Substitutions in a Minibinder Against a MarR-Family Regulator

The target is a MarR-family DNA-binding transcriptional regulator from Pseudonocardiaceae.

Target sequence: MASDEQPGGRAELLAAIENAARISAGRGVFFHQAVANRLGINTSDLNCLNILQLSGPLTAGQLAERAGLTKGGAITAALDRMERAGLVERERDPGDRRRTIIRHTQEALDRIAPLMPAEPWQEVYSHFTDAELRTILEYTERSSEAARICVERLLGT

Starting binder sequence: SPMTENEKSLLKLLSYVLSWAITDGQSDEIINEIKEIMKLVKEGKEDVDDLLARGRQVFERMV

The predicted pose of the binder on its target:
Amino acid sequence: MASDEQPGGRAELLAAIENAARISAGRGVFFHQAVANRLGINTSDLNCLNILQLSGPLTAGQLAERAGLTKGGAITAALDRMERAGLVERERDPGDRRRTIIRHTQEALDRIAPLMPAEPWQEVYSHFTDAELRTILEYTERSSEAARICVERLLGT
Amino acid sequence: SPMTENEKSLLKLLSYVLSWAITDGQSDEIINEIKEIMKLVKEGKEDVDDLLARGRQVFERMV
């Protein structure tokens, strides 16, 4: 078999990629927790805030669904914490007066920006050509979809 | 008294790190250190950011 004749071949490379990805994910979890602590919220709340930054304003129901906070008043508790911290605002949905619209505040942007230093990432990207970065993007997107499928199989089946 | 949200979050993170350490066969020293940090979180007498930093240092020794 061709792979058995090449020391340090494909299997070793894939194992190294997988191990590096595990370590990177672990470090990301610590970073996410540190940011949440600095903001005075928990990591689930910070995830809600990230969703709002990517999607713009959402109803409480939309945010709850995207954040996986659909049970037992979880979204209400998260919104209370984030509003108390000055990170989100609630207002009545002009299209449905029974619903609230949630948006992040300017204070949230001002507090989060210095916690997200660009320099370490600029250094990383400087090592790669645009073509290599496109390949990395494709890997990242495909890996993200694989993770979504894996979670769906554990929770949905 | 009840734990703060940040203490709860840190405890969940440390439970994840503990599971990782056990699965990877880390030393008793590392496993016990994680458990000690978890105990301190539950006691609520130390700064949660300091305990988070200690947990990160243990994780970096595992990897």
């Amino acid at each position: 078999m061709a792979s058995d004749e090449q020391p340090g071949g494909r299997a070793e490379l894939l194992a190294a990629i997988e191990n590096a990805a595990r370590i990177s994910a672990g470090r990301g979890v610590f970073f996410h927790q540190a940011v949440a602590n600095r903001l005075g919220i928990n990591t689930s709340d910070l995830n809600c805030l990230n969703i709002l930054q990517l999607s713009g304003p959402l109803t409480a129901g939309q945010l709850a669904e995207r954040a996986g906070l659909t049970k037992g008043g979880a979204i209400t508790a998260a919104l209370d914490r984030m509003e108390r911290a000055g990170l989100v605002e609630r207002e009545r949905d002009p299209g449905d007066r029974r619903r609230t619209i949630i948006r992040h505040t300017q204070e949230a942007l001002d507090r989060i920006a210095p916690l997200m230093p660009a320099e370490p990432w600029q250094e990383v990207y400087s090592h790669f050509t645009d073509a290599e970065l496109r390949t990395i993007l494709e890997y990242t997107e495909r890996s993200s979809e694989a993770a979504r499928i894996c979670v769906e199989r554990l929770l949905g089946t | 008294s009840p734990m703060t949200e940040n203490e709860k979050s840190l405890l969940k993170l440390l439970s994840y790190v503990l599971s990782w350490a056990i699965t990877d066969g880390q030393s008793d020293e590392i496993i016990n250190e994680i458990k000690e940090i978890m105990k301190l979180v539950k006691e609520g007498k130390e700064d949660v950011d300091d305990l988070l930093a200690r947990g990160r240092q243990v994780f970096e020794r595992m990897v």

All structures and changes in binding described here are computed predictions, not measurements.

1. N6→H + L52→M + R56→K is predicted to weaken binding relative to the starting design, the first parent. In that design, binder N6 rests against target N37, L52 against target F30, Q33 and A34, and R56 against target F30. The mutant cannot be placed reliably on the target, so its contacts offer no explanation.

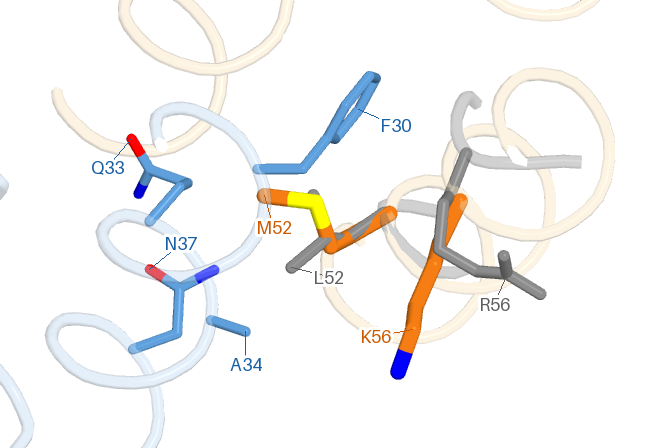
L52→M and R56→K beside target F30, Q33, A34 and N37, with old side chains gray, new ones orange and target residues blue. Here and below, any dashes link polar atoms that lie close in one sampled model; some don't hold up in repeat predictions, and the text doesn't count them.

2. S15→A + R56→F + V63→T is, in short, far better in predicted binding, and becomes the parent. Binder position 15 has no steady contact before or after, while T63 lies against target I23 as valine did. On the binder's third helix, F56 takes over arginine's contact with target F30. Pairing two aromatic rings plausibly helps, although no substitution is tested alone.

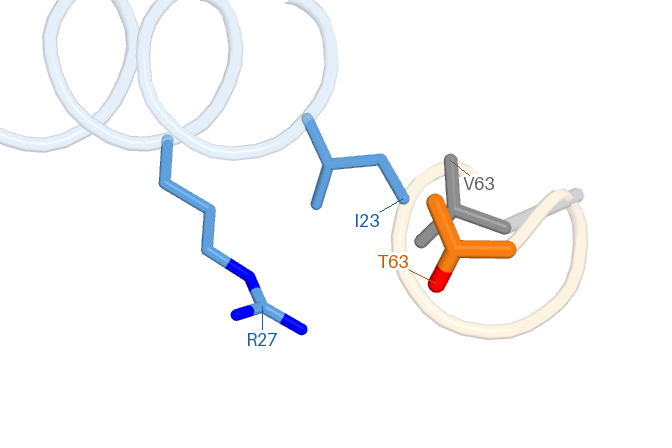
V63→T beside target I23 and R27.

3. With E5→Q + F59→Y + E60→K in place, the binder is predicted to fall far short of the parent. Binder position 5 leaves target R81 and only grazes target N42. Y59 adds hydrogen bonds to the target backbone at R22 and I23, but K60 loses the salt bridge to target R27. Removing two acids that face arginines may outweigh the new bonds.

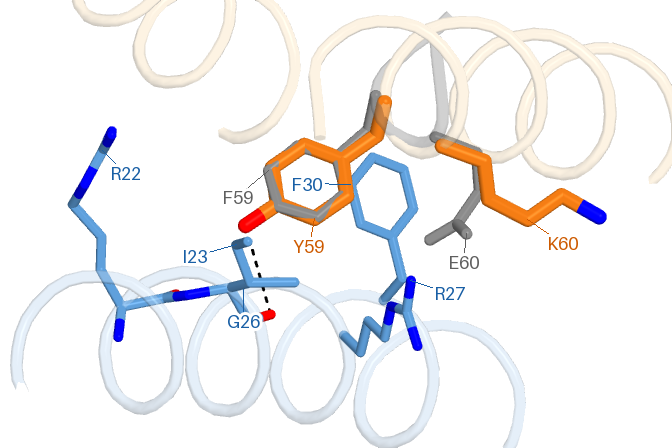
F59→Y and E60→K beside target R22, I23, G26, R27 and F30.

4. For F56→M, modelled binding deteriorates. Methionine keeps the contact with target F30 and also reaches target R27, so touching more residues is not enough. A rigid ring probably suits target F30 better than a flexible chain does.

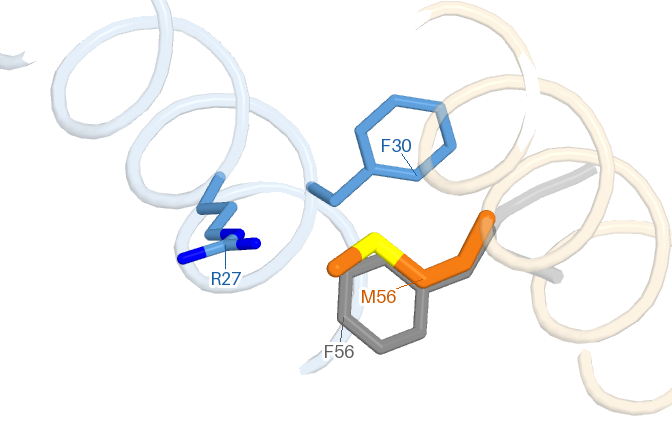
F56→M beside target R27 and F30.

5. The computed binding outlook for N6→L + S9→R + D49→L is strongly negative, and no dependable complex emerges. In the parent, N6 touches target N37, D49 hydrogen-bonds to it, and S9 skims target Q33 and T43. Leucine side chains cannot hydrogen-bond and arginine may crowd the site, but these possible costs cannot be separated.

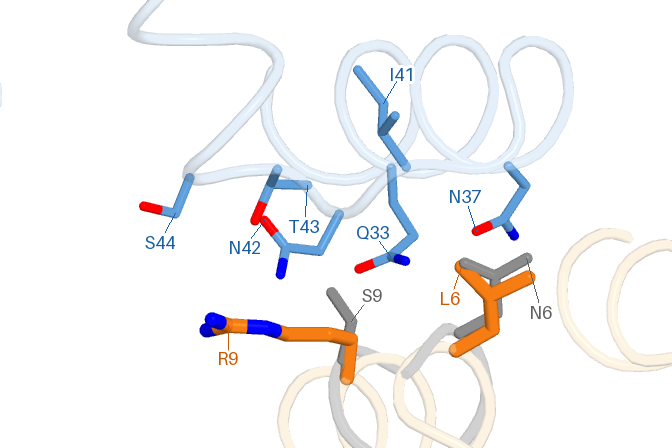
N6→L and S9→R beside target Q33, N37, N42 and T43.

6. The V17→R mutant is predicted to associate far less readily than the parent. V17, on the binder's first helix, sits against target F30, whereas the mutant finds no convincing placement. A long, charged side chain probably fits poorly in this hydrophobic contact.

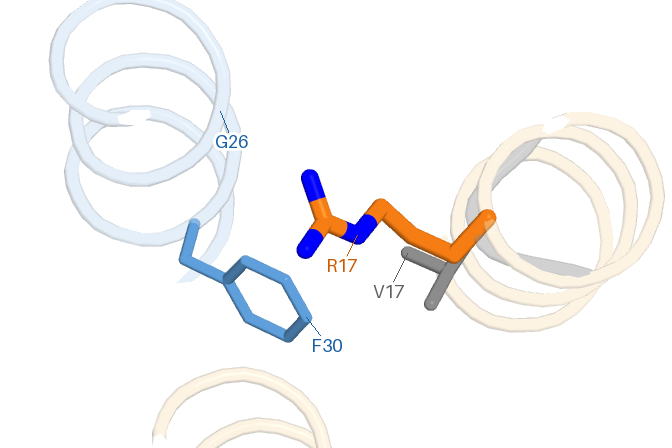
V17→R, laid onto the parent's pose, beside target G26 and F30.

7. L52→N has essentially no effect on predicted binding, and the parent keeps leucine. Asparagine trades packing against target F30 and A34 for a hydrogen bond to the F30 backbone, while still touching target Q33. Elsewhere, binder L10 gains packing and a backbone hydrogen bond with target Q33, and binder V48 meets target N37. These gains seem to offset the lost hydrophobic contact.

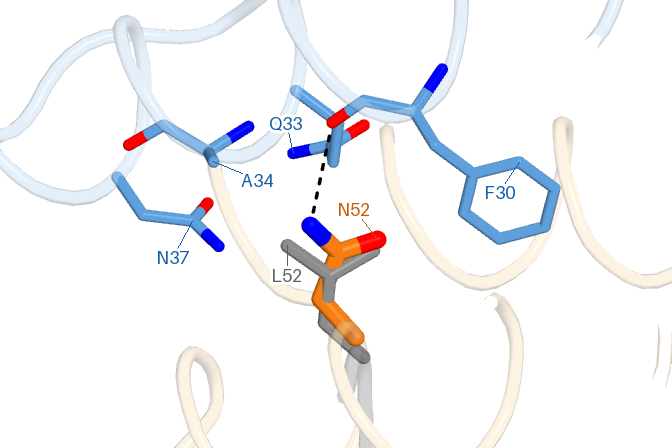
L52→N beside target F30, Q33, A34 and N37.

8. The prediction for L52→S is, put simply, far worse. Serine only brushes target F30 and Q33 and loses target A34. It is probably too short to supply either leucine's packing or asparagine's hydrogen bond.

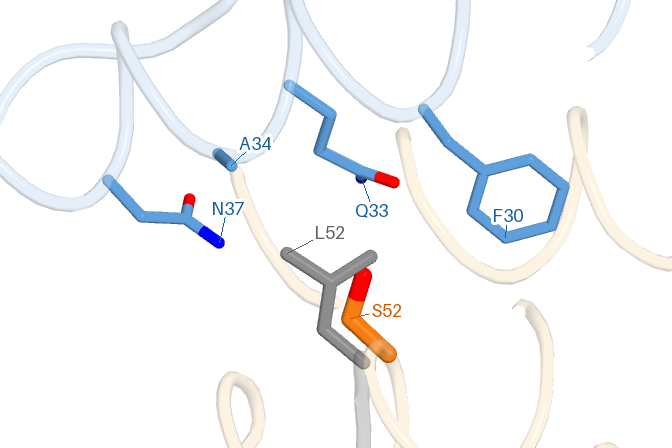
L52→S beside target F30, Q33, A34 and N37.

9. With L13→E + D24→E + F59→L, the binder is expected to underperform the parent by a wide margin, and its position becomes uncertain. In the parent, L13 covers target V29, F30 and Q33, D24 forms a salt bridge with target R22, and F59 covers target G26 and F30. Burying a charge or removing a ring near target F30 could be costly, as could lengthening the bridging acid.

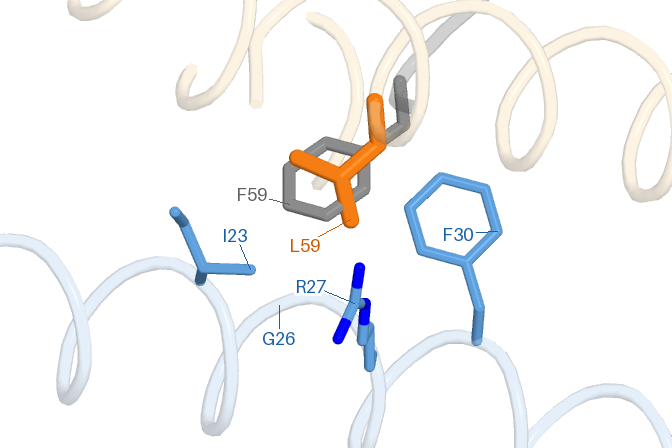
F59→L beside target I23, G26, R27 and F30.

10. For E5→Y + G55→Y + F56→Y, computed binding deteriorates sharply, leaving no trustworthy pose. The parent sets E5 against target R81 and F56 against target F30, which binder G55 only just reaches. Adjacent tyrosines may overcrowd that ring, although the loss of the acid could also contribute.

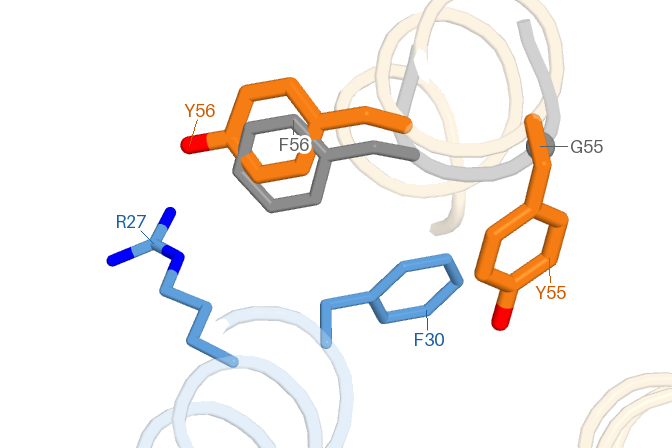
G55→Y and F56→Y, laid onto the parent's pose, beside target R27 and F30.

11. The predicted outlook for E5→W + D24→Q + L52→Q is strongly unfavorable. Binder W5 still touches target R81, and Q52 touches target Q33 while hydrogen-bonding to target N37 and the F30 backbone. Binder Q24, however, loses the salt bridge to target R22. As in mutant 3, new hydrogen bonds may fail to repay the removal of two acids.

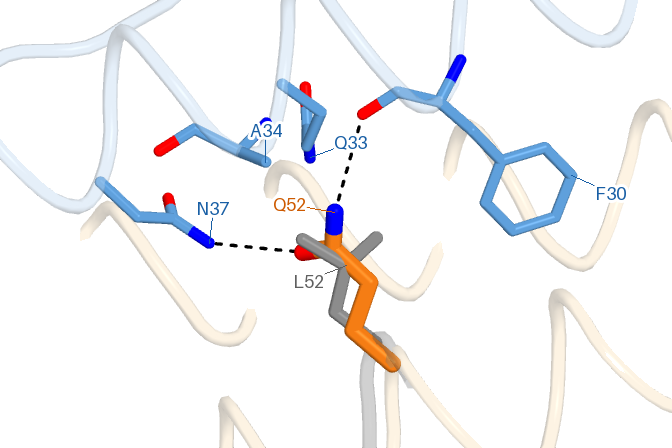
L52→Q beside target F30, Q33, A34 and N37.

12. The N6→Q mutant is predicted to associate more readily than the parent, and replaces it. Glutamine keeps the contact with target N37 and adds hydrogen bonds to the backbone of G40 and I41 in a target loop. Its extra methylene probably brings the amide within reach of that loop.

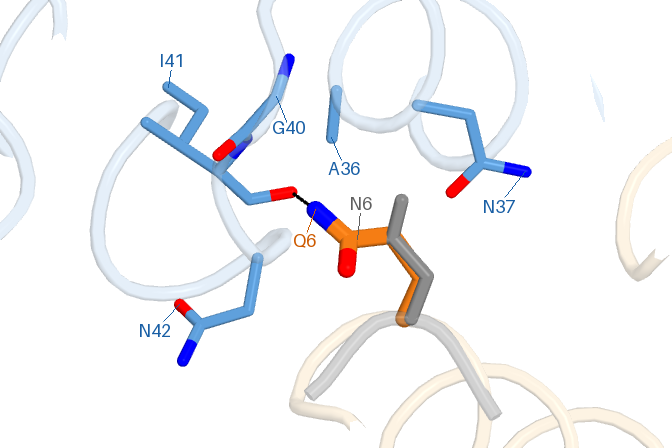
N6→Q beside target N37, G40 and I41.

13. L52→N, made in the new parent, leaves predicted binding about the same and is not retained. Asparagine again exchanges part of leucine's packing for a hydrogen bond to the target F30 backbone. Binder E5 gains a salt bridge to target R81, and target Q33 gains a backbone hydrogen bond with binder Q6 and a hydrogen bond with binder S9. However, Q6 loses its bonds to target G40 and I41, which may cancel the benefit.

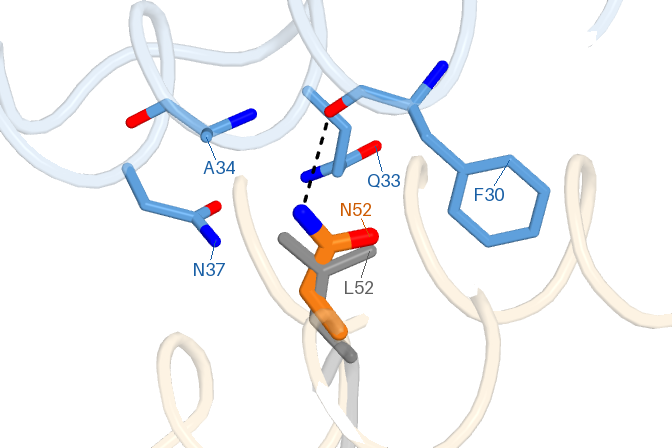
L52→N beside target F30, Q33, A34 and N37.

14. L13→A + S19→N + L52→N is, in a word, better in modelled binding, and becomes the parent. Binder A13 merely grazes target V29, giving up leucine's packing on target V29, F30 and Q33, while binder position 19 still has no steady contact. N52 bonds to the target F30 backbone, and E5 forms a salt bridge with target R81. Binder Q6 gains a backbone hydrogen bond with target Q33 and packing on target I41, this time keeping its loop bonds. Since L52→N alone is neutral, the gain seems to need at least one of the other substitutions; perhaps alanine lets the first helix settle closer.

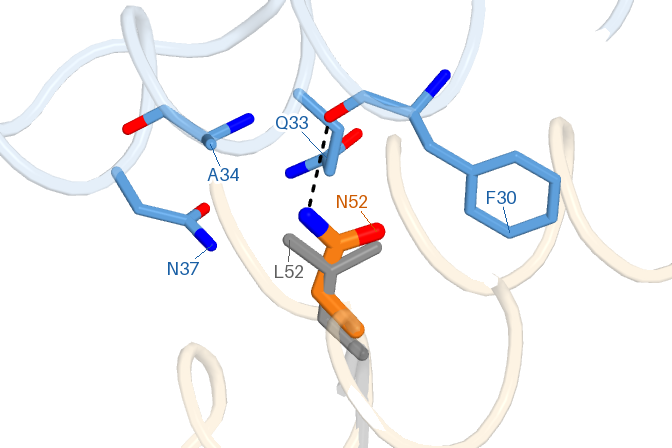
L52→N beside target F30, Q33, A34 and N37.

15. With Q6→S in place, the binder is predicted to underperform the parent. Serine keeps the hydrogen bonds involving target Q33 and I41, but loses the bond to target G40 and the packing on target N37, G40 and I41. As with asparagine here, a shorter side chain apparently engages the loop less fully.

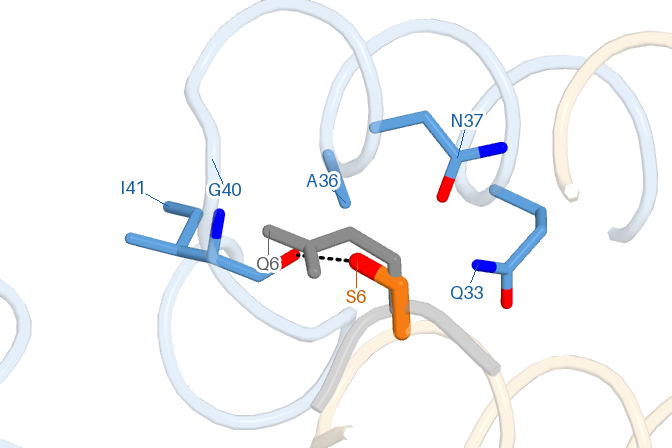
Q6→S beside target Q33, N37, G40 and I41.

16. For S9→H + N52→V + E60→D, expected binding deteriorates greatly, and no reliable complex is found. In the parent, S9 hydrogen-bonds to target Q33, N52 bonds to the target F30 backbone, and E60 pairs with target R27. Any of these could suffer, since histidine is bulkier, valine lacks the amide and aspartate has less reach.

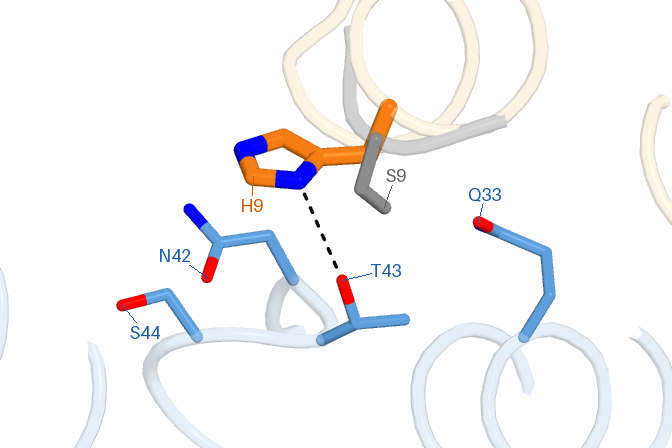
S9→H beside target Q33, N42, T43 and S44.

17. The computed binding outlook for S9→A is strongly negative. Serine hydrogen-bonds to target Q33 and nestles against target N42 and T43, whereas alanine scarcely reaches them. Only a hydroxyl is removed, which suggests that this group helps anchor the first helix.

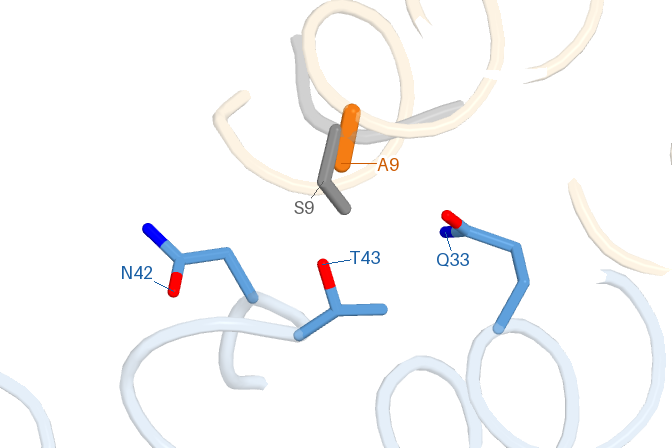
S9→A beside target Q33, N42 and T43.

The best design overall is mutant 14, which carries N6→Q + L13→A + S15→A + S19→N + L52→N + R56→F + V63→T. Its interface is modelled with confidence, and it is predicted to bind far better than the starting design.

Final binder sequence: SPMTEQEKSLLKALAYVLNWAITDGQSDEIINEIKEIMKLVKEGKEDVDDLNARGFQVFERMT

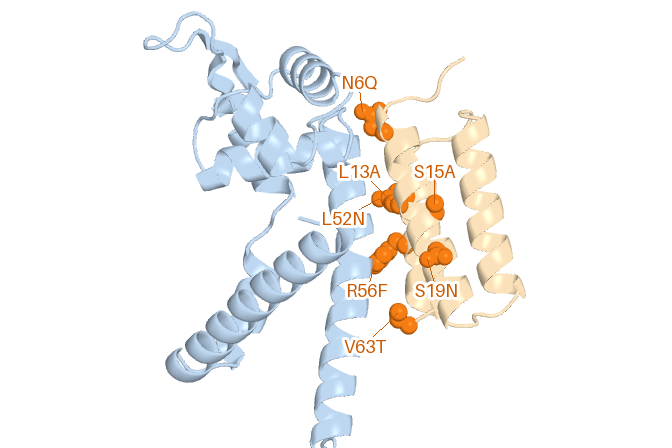
The final complex, with the target pale blue, the binder pale orange and side chains that differ from the start as orange spheres.

The predictions favor a binder that surrounds target F30 with hydrophobic side chains: valine at binder position 17 and phenylalanines at 56 and 59. Arginine at 17 and methionine at 56 are each disfavored, while the evidence for F59 and for keeping position 55 small comes only from combined substitutions. Position 52 accepts leucine for packing or asparagine for a bond to the target backbone, but serine fares poorly.

Around target Q33 and the G40–N42 loop, the predictions favor polar side chains of the appropriate length, namely glutamine at binder position 6 and serine at 9. Shortening the former or removing the hydroxyl of the latter is best avoided. They also appear to favor acids opposite the target's arginines, with binder E5, D24, D49 and E60 meeting target R81, R22, R38 and R27, respectively. None of these acids is tested alone, but every mutant that alters one is predicted to bind far worse.